Side-chain replacements in a minibinder against a nucleoside 2-deoxyribosyltransferase

The binder covered an exposed β-strand of nucleoside 2-deoxyribosyltransferase from Sordariomycetes, along with the adjoining loops, parts of the flanking helices and the N-terminus. This 64-residue minibinder paired its own strand with the target's and set its helices against the surrounding side chains. All structures were computer-generated, and the effects on binding were predicted from them rather than measured.

Target sequence: MTGKSVFFAGTTSRGDWRKDLADSISHLSVTIFNPFRPDWDSTWKENISDERFKGQVEWELEMQERADIVVVYFEPETEAHISLLELGLCARSGKAIVACSELYKKRGNVQVVCARYGIPLVDNFEALQEKLVRKLGESDHNAP

Starting binder sequence: MLSEAEIEKLKDELREFYEKNGYPISSDNNVRIYPATIFGRMRALGLSIEEQIELADRLFELLR

Predicted structure:
């Protein structure tokens, strides 16, 4: 795997922000782990006893731990229960970048958590794009 | 060890993911999008996480 890696956590409600963000950084040598499952359907049980569900969650946790950067994007008017959990799990890692709409219902909790742990918090996609590009360049030295 | 047929099937599934979701498949793009679905398939085939990442890198190169 060449270059840095980024895990795209967050909501999946209205547009395809993951595609838009990936397109915006397509000139960079970066690997993106995209957790979205378009094959998710009503046969999946959200329970540890369902091996497909369990395997997906374990993969998400493992990739978040391995990624150099974890992006967490909270779209307006979403519930985002799992995104809140993921933010908590990576809050102390030093590698999270959070975008949180002013219309996200739990924005206040996100704001306080980000402030406490020094997590970059921005309000919109353009600011997220700028912050991600900057973060990707910060340790872009030649040697490992 | 995966057979050539298994690898070809995974490659086709990755291509299908890109096509269905409108992601670009082009040698002009440096970014690599590794979707959860292909990792789910690799996991079902018994690959370790390290093997899954290495194979994803290989599949991406085969598609471009």
């Amino acid at each position: 795997m060449t270059g840095k890696s980024v895990f795209f956590a967050g909501t999946t409600s209205r547009g395809d922000w993951r595609k838009d963000l990936a397109d915006s950084i397509s000139h960079l040598s970066v690997t993106i782990f995209n957790p979205f499952r378009p094959d998710w359907d009503s046969t999946w049980k959200e329970n540890i006893s369902d091996e497909r569900f369990k395997g997906q969650v374990e993969w998400e946790l493992e990739m978040q731990e391995r990624a150099d950067i974890v992006v967490v994007y909270f779209e307006p008017e979403t519930e985002a229960h799992i995104s809140l959990l993921e933010l908590g799990l990576c809050a102390r890692s030093g590698k999270a970048i959070v975008a949180c709409s002013e219309l996200y219902k739990k924005r206040g909790n996100v704001q306080v958590v980000c402030a406490r742990y020094g997590i970059p918090l921005v309000d919109n996609f353009e600011a997220l794009q700028e912050k991600l590009v900057r973060k990707l360049g910060e340790s872009d030295h030649n040697a490992p | 060890m995966l057979s050539e047929a298994e690898i070809e099937k995974l490659k086709d599934e990755l291509r299908e993911f890109y096509e269905k979701n409108g992601y670009p498949i082009s040698s002009d793009n440096n970014v690599r999008i590794y979707p959860a679905t292909i990792f789910g398939r690799m996991r079902a085939l018994g690959l370790s996480i390290e093997e899954q990442i290495e194979l994803a890198d290989r599949l991406f190169e085969l598609l471009r």

Each round modified the incumbent, the best design up to that point. In round 1, the binder bearing I53A was predicted to fall far short of the starting design. Ile53, in the binder's third helix, had rested against target Arg66, whereas alanine only grazed target Met1. Lost nonpolar packing probably contributed, although binder Val31 also gave up a backbone hydrogen bond.

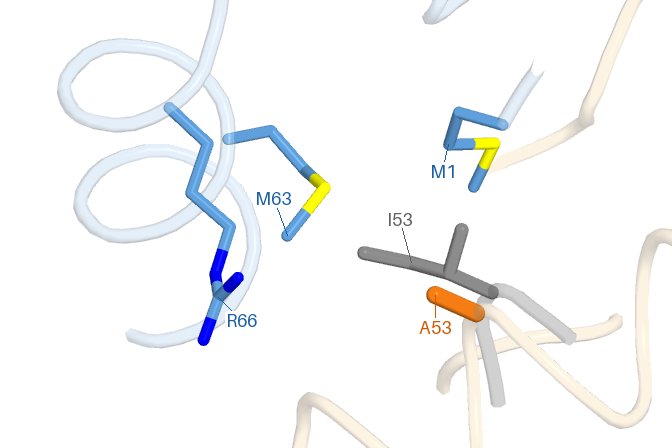
I53A is shown near target Met1, Met63 and Arg66, with the old side chain gray, the new one orange and target residues blue. In every panel, a dashed line is a polar contact in that particular model; the text goes by what most predictions agree on, which may be fewer bonds.

With Y34A in round 2, the complex was expected to be more stable, and this design became the incumbent. On the binder's strand, alanine kept the backbone hydrogen bonds to target Ile32 and Asn34 and the contact with Phe33, but no longer reached Thr31. Binder Val31 and Arg32 gained contacts with target Ile25 and Thr2, respectively, suggesting that less bulk let the strand settle better.

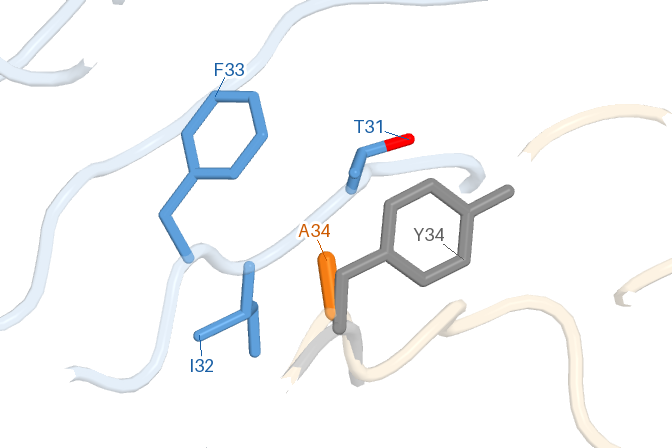
Y34A is shown beside target Thr31, Ile32 and Phe33.

With I53D in place in round 3, the binder was predicted to bind worse. Aspartate formed a salt bridge with target Arg66 and a hydrogen bond to the Met1 backbone. These gains may not have repaid the cost of partly burying a charge where isoleucine had sat.

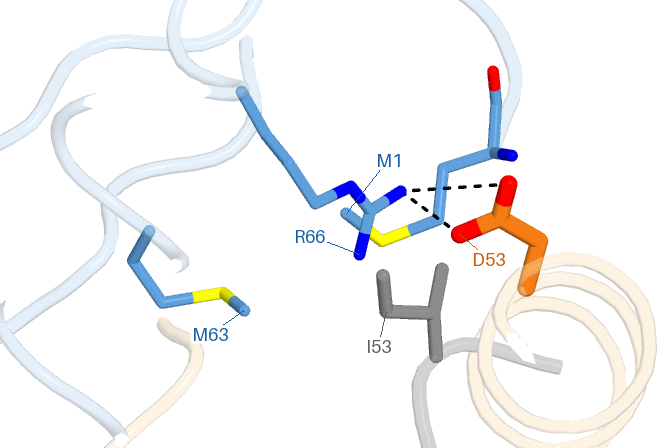
I53D is shown with target Met1, Met63 and Arg66.

In round 4, the binder bearing N21Q outperformed the incumbent in the predictions and replaced it. Asn21, in the binder's first helix, had only brushed target Asp16 and Lys19. Glutamine, one methylene longer, reached target Phe36. Binder Phe17 also met target Pro38, and binder Tyr23 hydrogen-bonded to target Asn34, so the gain probably reflected a broader interface.

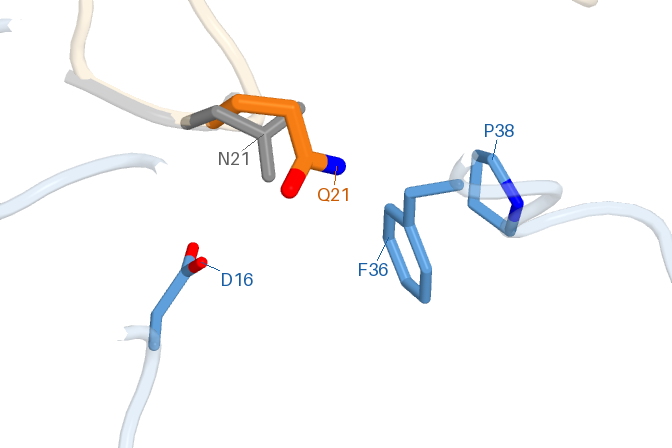
N21Q is shown near target Asp16, Phe36 and Pro38.

Round 5 introduced R32H/R43A/I53L, and the modelled complex was less stable. Histidine lost the strand arginine's hydrogen bonds to target Thr2, Ser29 and Thr31. Binder Ala43 made no lasting contact, while Leu53 additionally reached target Phe33. No single replacement could be blamed.

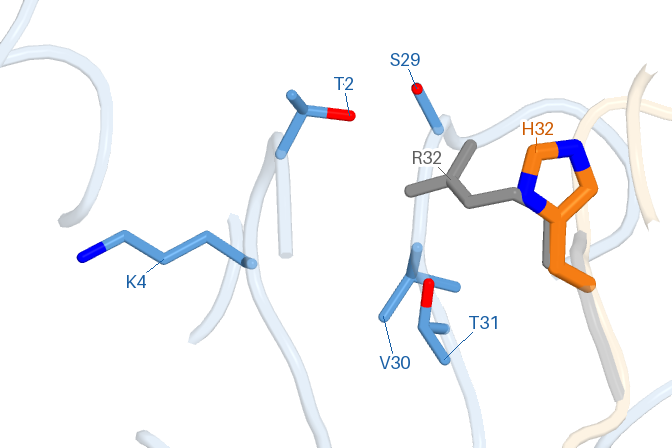
R32H is shown with target Thr2, Ser29 and Thr31.

With A34G in round 6, predicted binding was far worse. Glycine preserved the strand pairing but lost the contact with target Phe33. Alanine's methyl group probably both covered that ring and restrained the binder's backbone.

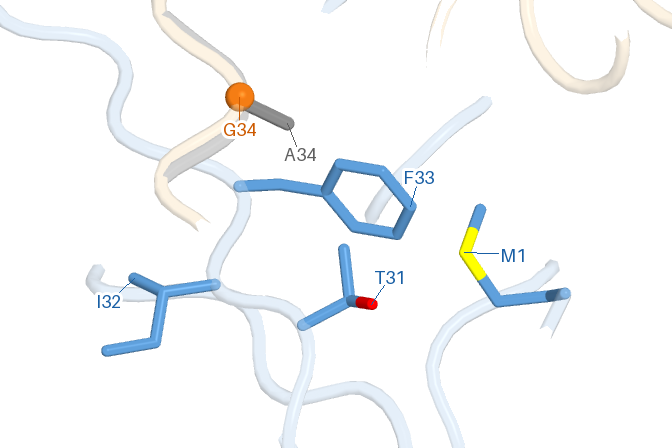
A34G is shown beside target Thr31, Ile32 and Phe33.

In round 7, the binder bearing V31N was predicted to perform like the incumbent, which was retained. In the loop before the binder's strand, asparagine hydrogen-bonded to the backbone of target Ala22 and Leu28 but lost valine's contact with Ile25. The polar gains and nonpolar loss may have cancelled.

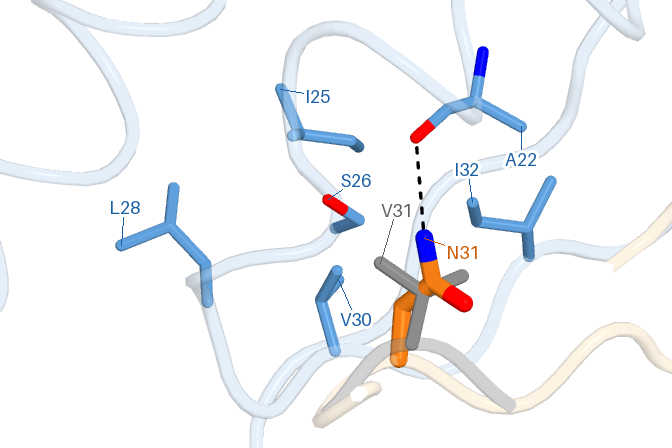
V31N is shown among target Ala22, Ile25, Leu28 and Ile32.

Once the binder acquired N29V/V31T/I53L in round 8, the computed complex was more stable, and all three replacements were carried forward. Binder Thr31, branched like valine, kept contact with target Ile25, reached Val30 and made backbone hydrogen bonds with Ser26 and Leu28. Binder Leu53 touched target Phe33 as well as Met1 and Arg66, whereas binder position 29 still only skimmed target Ser26. Fuller packing was a plausible cause, but individual contributions were not isolated.

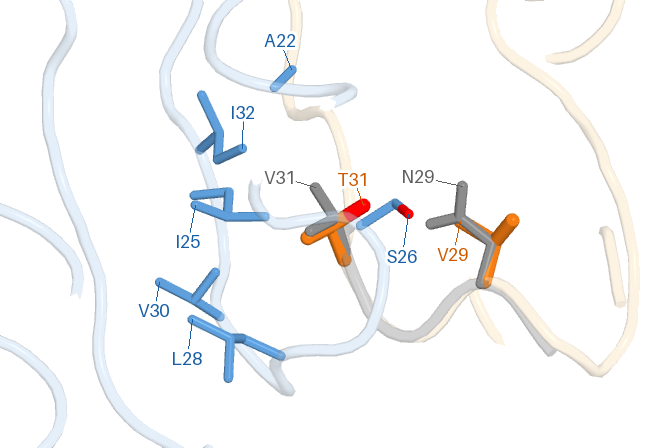
V31T and N29V are shown near target Ile25, Ser26, Leu28 and Val30.

With D28Q/A34Y/F39V in round 9, the binder was expected to bind far worse. The restored tyrosine contacted target Met1, Phe33 and Trp59, valine still met Trp59, and glutamine found no steady partner. Binder Gly22 and Asn30 lost hydrogen bonds to the target. Bulk at binder position 34 may have displaced the interface, in keeping with round 2, though the other replacements could have contributed.

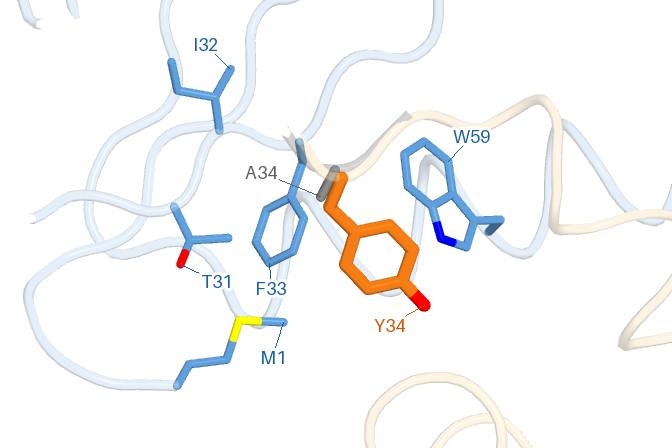
A34Y is shown with target Met1, Phe33 and Trp59.

In round 10, the binder bearing R32L underperformed the incumbent by a large predicted margin. Leucine maintained the strand pairing and lay against target Thr31, but could not reproduce arginine's hydrogen bonds to Ser29 and Thr31. This polar patch appeared to suit a nonpolar side chain poorly.

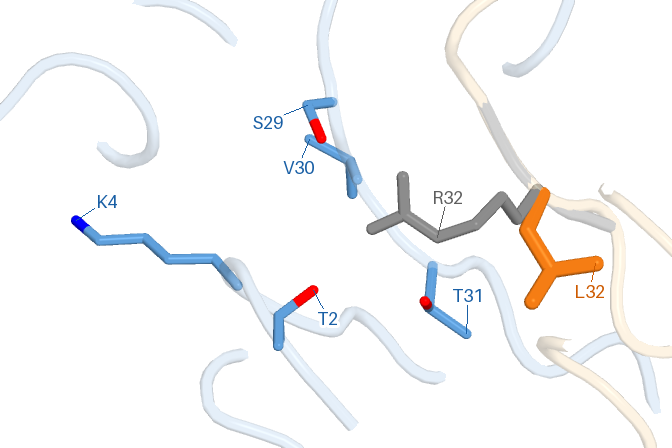
R32L is shown beside target Ser29, Val30 and Thr31.

Round 11 introduced A34H, and the complex was predicted to be less stable. Like the original tyrosine, histidine touched target Thr31 and Phe33, while binder Arg32 lost its contacts with target Ser29 and Val30. A ring here seemed to disturb neighbouring interactions.

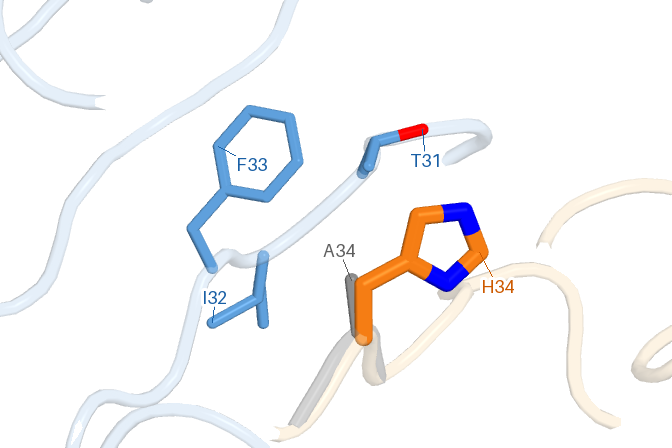
A34H is shown near target Thr31, Ile32 and Phe33.

With N30D in round 12, modelled binding was about the same, and the incumbent stood. This loop residue kept its backbone hydrogen bond with target Ser26 but lost the bond to the His27 backbone, which was apparently dispensable.

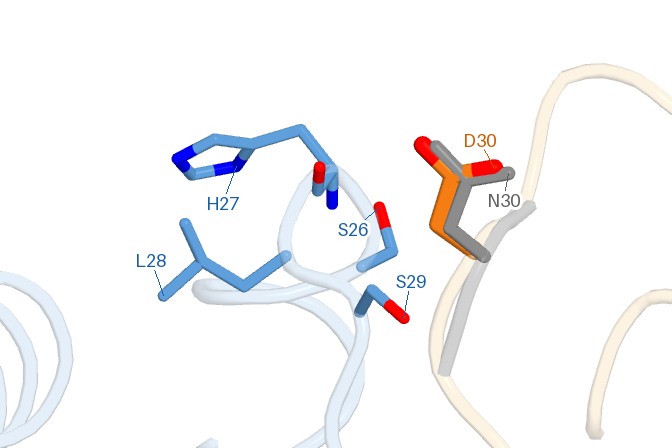
N30D is shown with target Ser26, His27 and Ser29.

In round 13, the binder bearing R32K roughly matched the incumbent in the predictions and was not adopted. Lysine retained only the backbone pairing with target Val30 and Ile32. Since both lysine and leucine lacked arginine's side-chain hydrogen bonds, a long, positively charged side chain probably mattered more than those bonds.

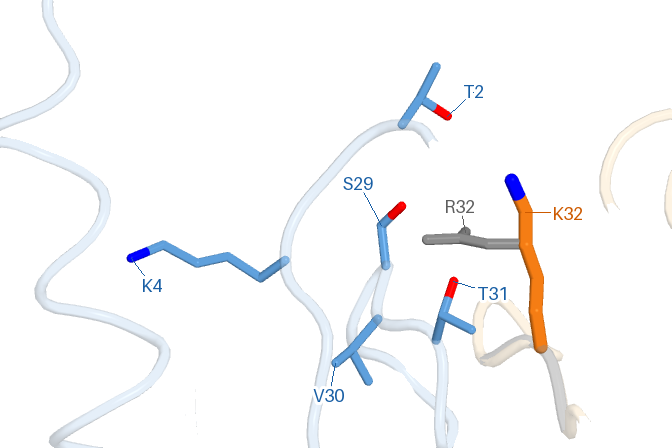
R32K is shown beside target Ser29, Val30 and Thr31.

With D57Y in round 14, the complex was expected to be about as stable as before, leaving the incumbent unchanged. In the binder's third helix, tyrosine traded a hydrogen bond to the backbone of target Thr2 for one to Thr31 and lay against both residues, apparently an even exchange.

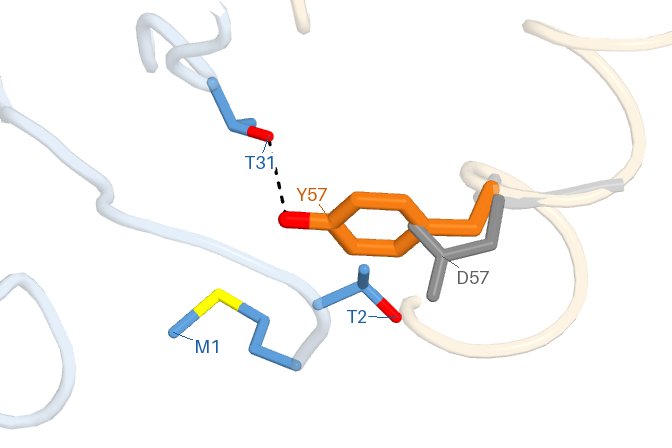
D57Y is shown near target Met1, Thr2 and Thr31.

With F39M in place in round 15, predicted binding was worse. In the binder's second helix, methionine kept contact with target Trp59 and added Phe33, so the contacts alone did not explain the loss. A rigid aromatic ring may have fitted the tryptophan better than a flexible chain.

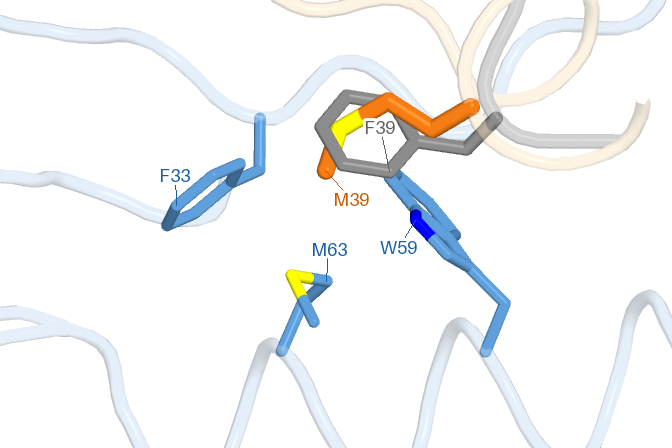
F39M is shown with target Phe33, Trp59 and Met63.

In round 16, the binder bearing F17K/L53F/D57P was predicted to perform far below the incumbent. It could not be placed reliably on the target, so its contacts were unknown. The replaced residues had touched target Pro38, Phe33, Arg66 and the N-terminus. Added charge, added bulk or a helix-disrupting proline could each have been responsible.

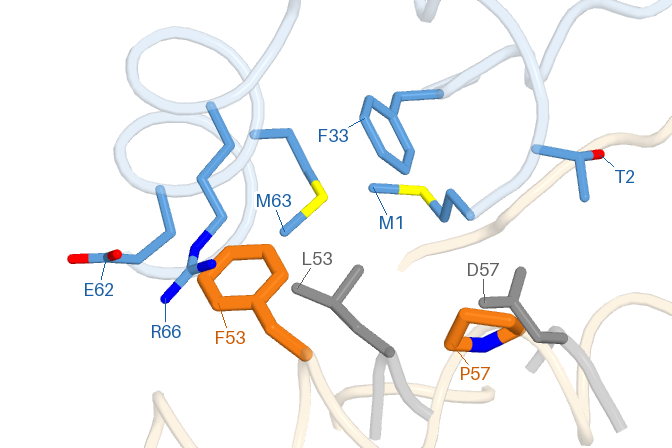
L53F and D57P are shown near target Met1, Thr2, Phe33 and Arg66.

Round 17 introduced N30S, which left computed stability about the same and was not kept. Serine, like aspartate, preserved the backbone bond with target Ser26 and lost the bond to His27, again suggesting that the main chain mattered most here.

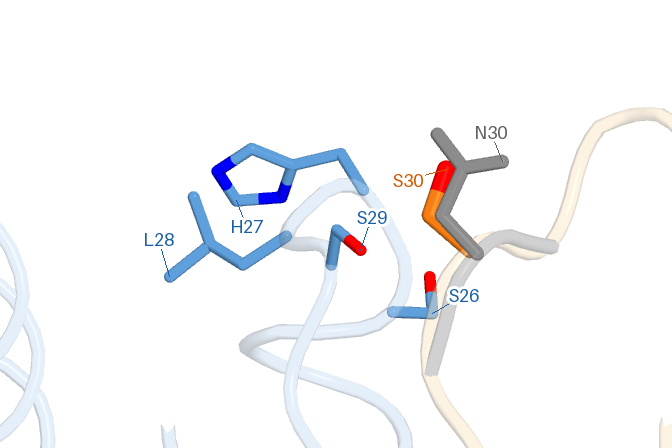
N30S is shown beside target Ser26, His27, Leu28 and Ser29.

With I33M in round 18, the binder was expected to bind about as well as the incumbent, which remained. From the binder's strand, methionine touched target Asn34 in addition to Ile32, but binder Gln21 lost contact with target Phe36, possibly offsetting the gain.

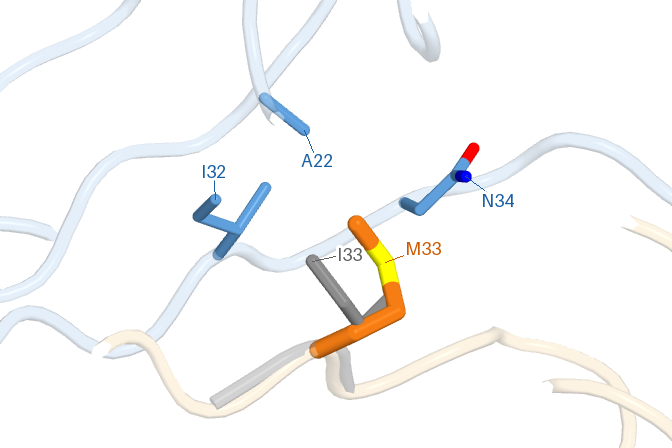
I33M is shown with target Ala22, Ile32 and Asn34.

The best design overall was that of round 8, carrying N21Q/N29V/V31T/Y34A/I53L. It was predicted to bind far better than the starting design, and its interface was modelled with confidence.

Final binder sequence: MLSEAEIEKLKDELREFYEKQGYPISSDVNTRIAPATIFGRMRALGLSIEEQLELADRLFELLR

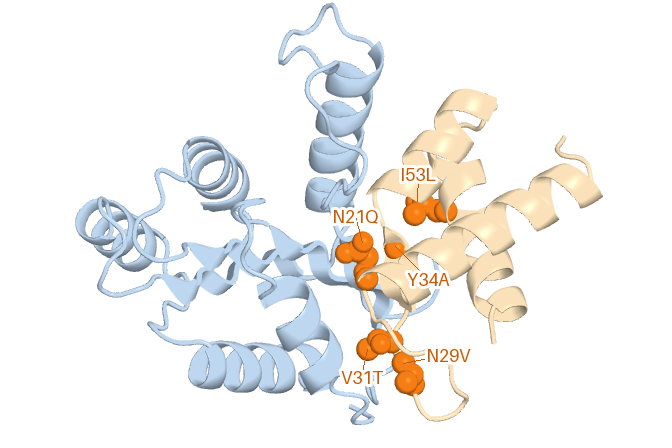
The final complex is shown with the target pale blue, the binder pale orange and side chains differing from the start as orange spheres.

Overall, the predictions favored a binder whose residues 30 to 36 made backbone hydrogen bonds along the target from Ser26 to Asn34. Within that binder segment, they preferred alanine at 34, facing target Phe33, and arginine or lysine at 32, while positions 30, 31 and 33 tolerated the alternatives tried. Around it, they favored glutamine at binder position 21 reaching target Phe36, phenylalanine at 39 against target Trp59, and a branched nonpolar residue at 53 beside target Met1 and Arg66. They disfavored glycine or rings at binder position 34, leucine at 32, methionine at 39, and alanine or aspartate at 53, even when the aspartate supplied a salt bridge.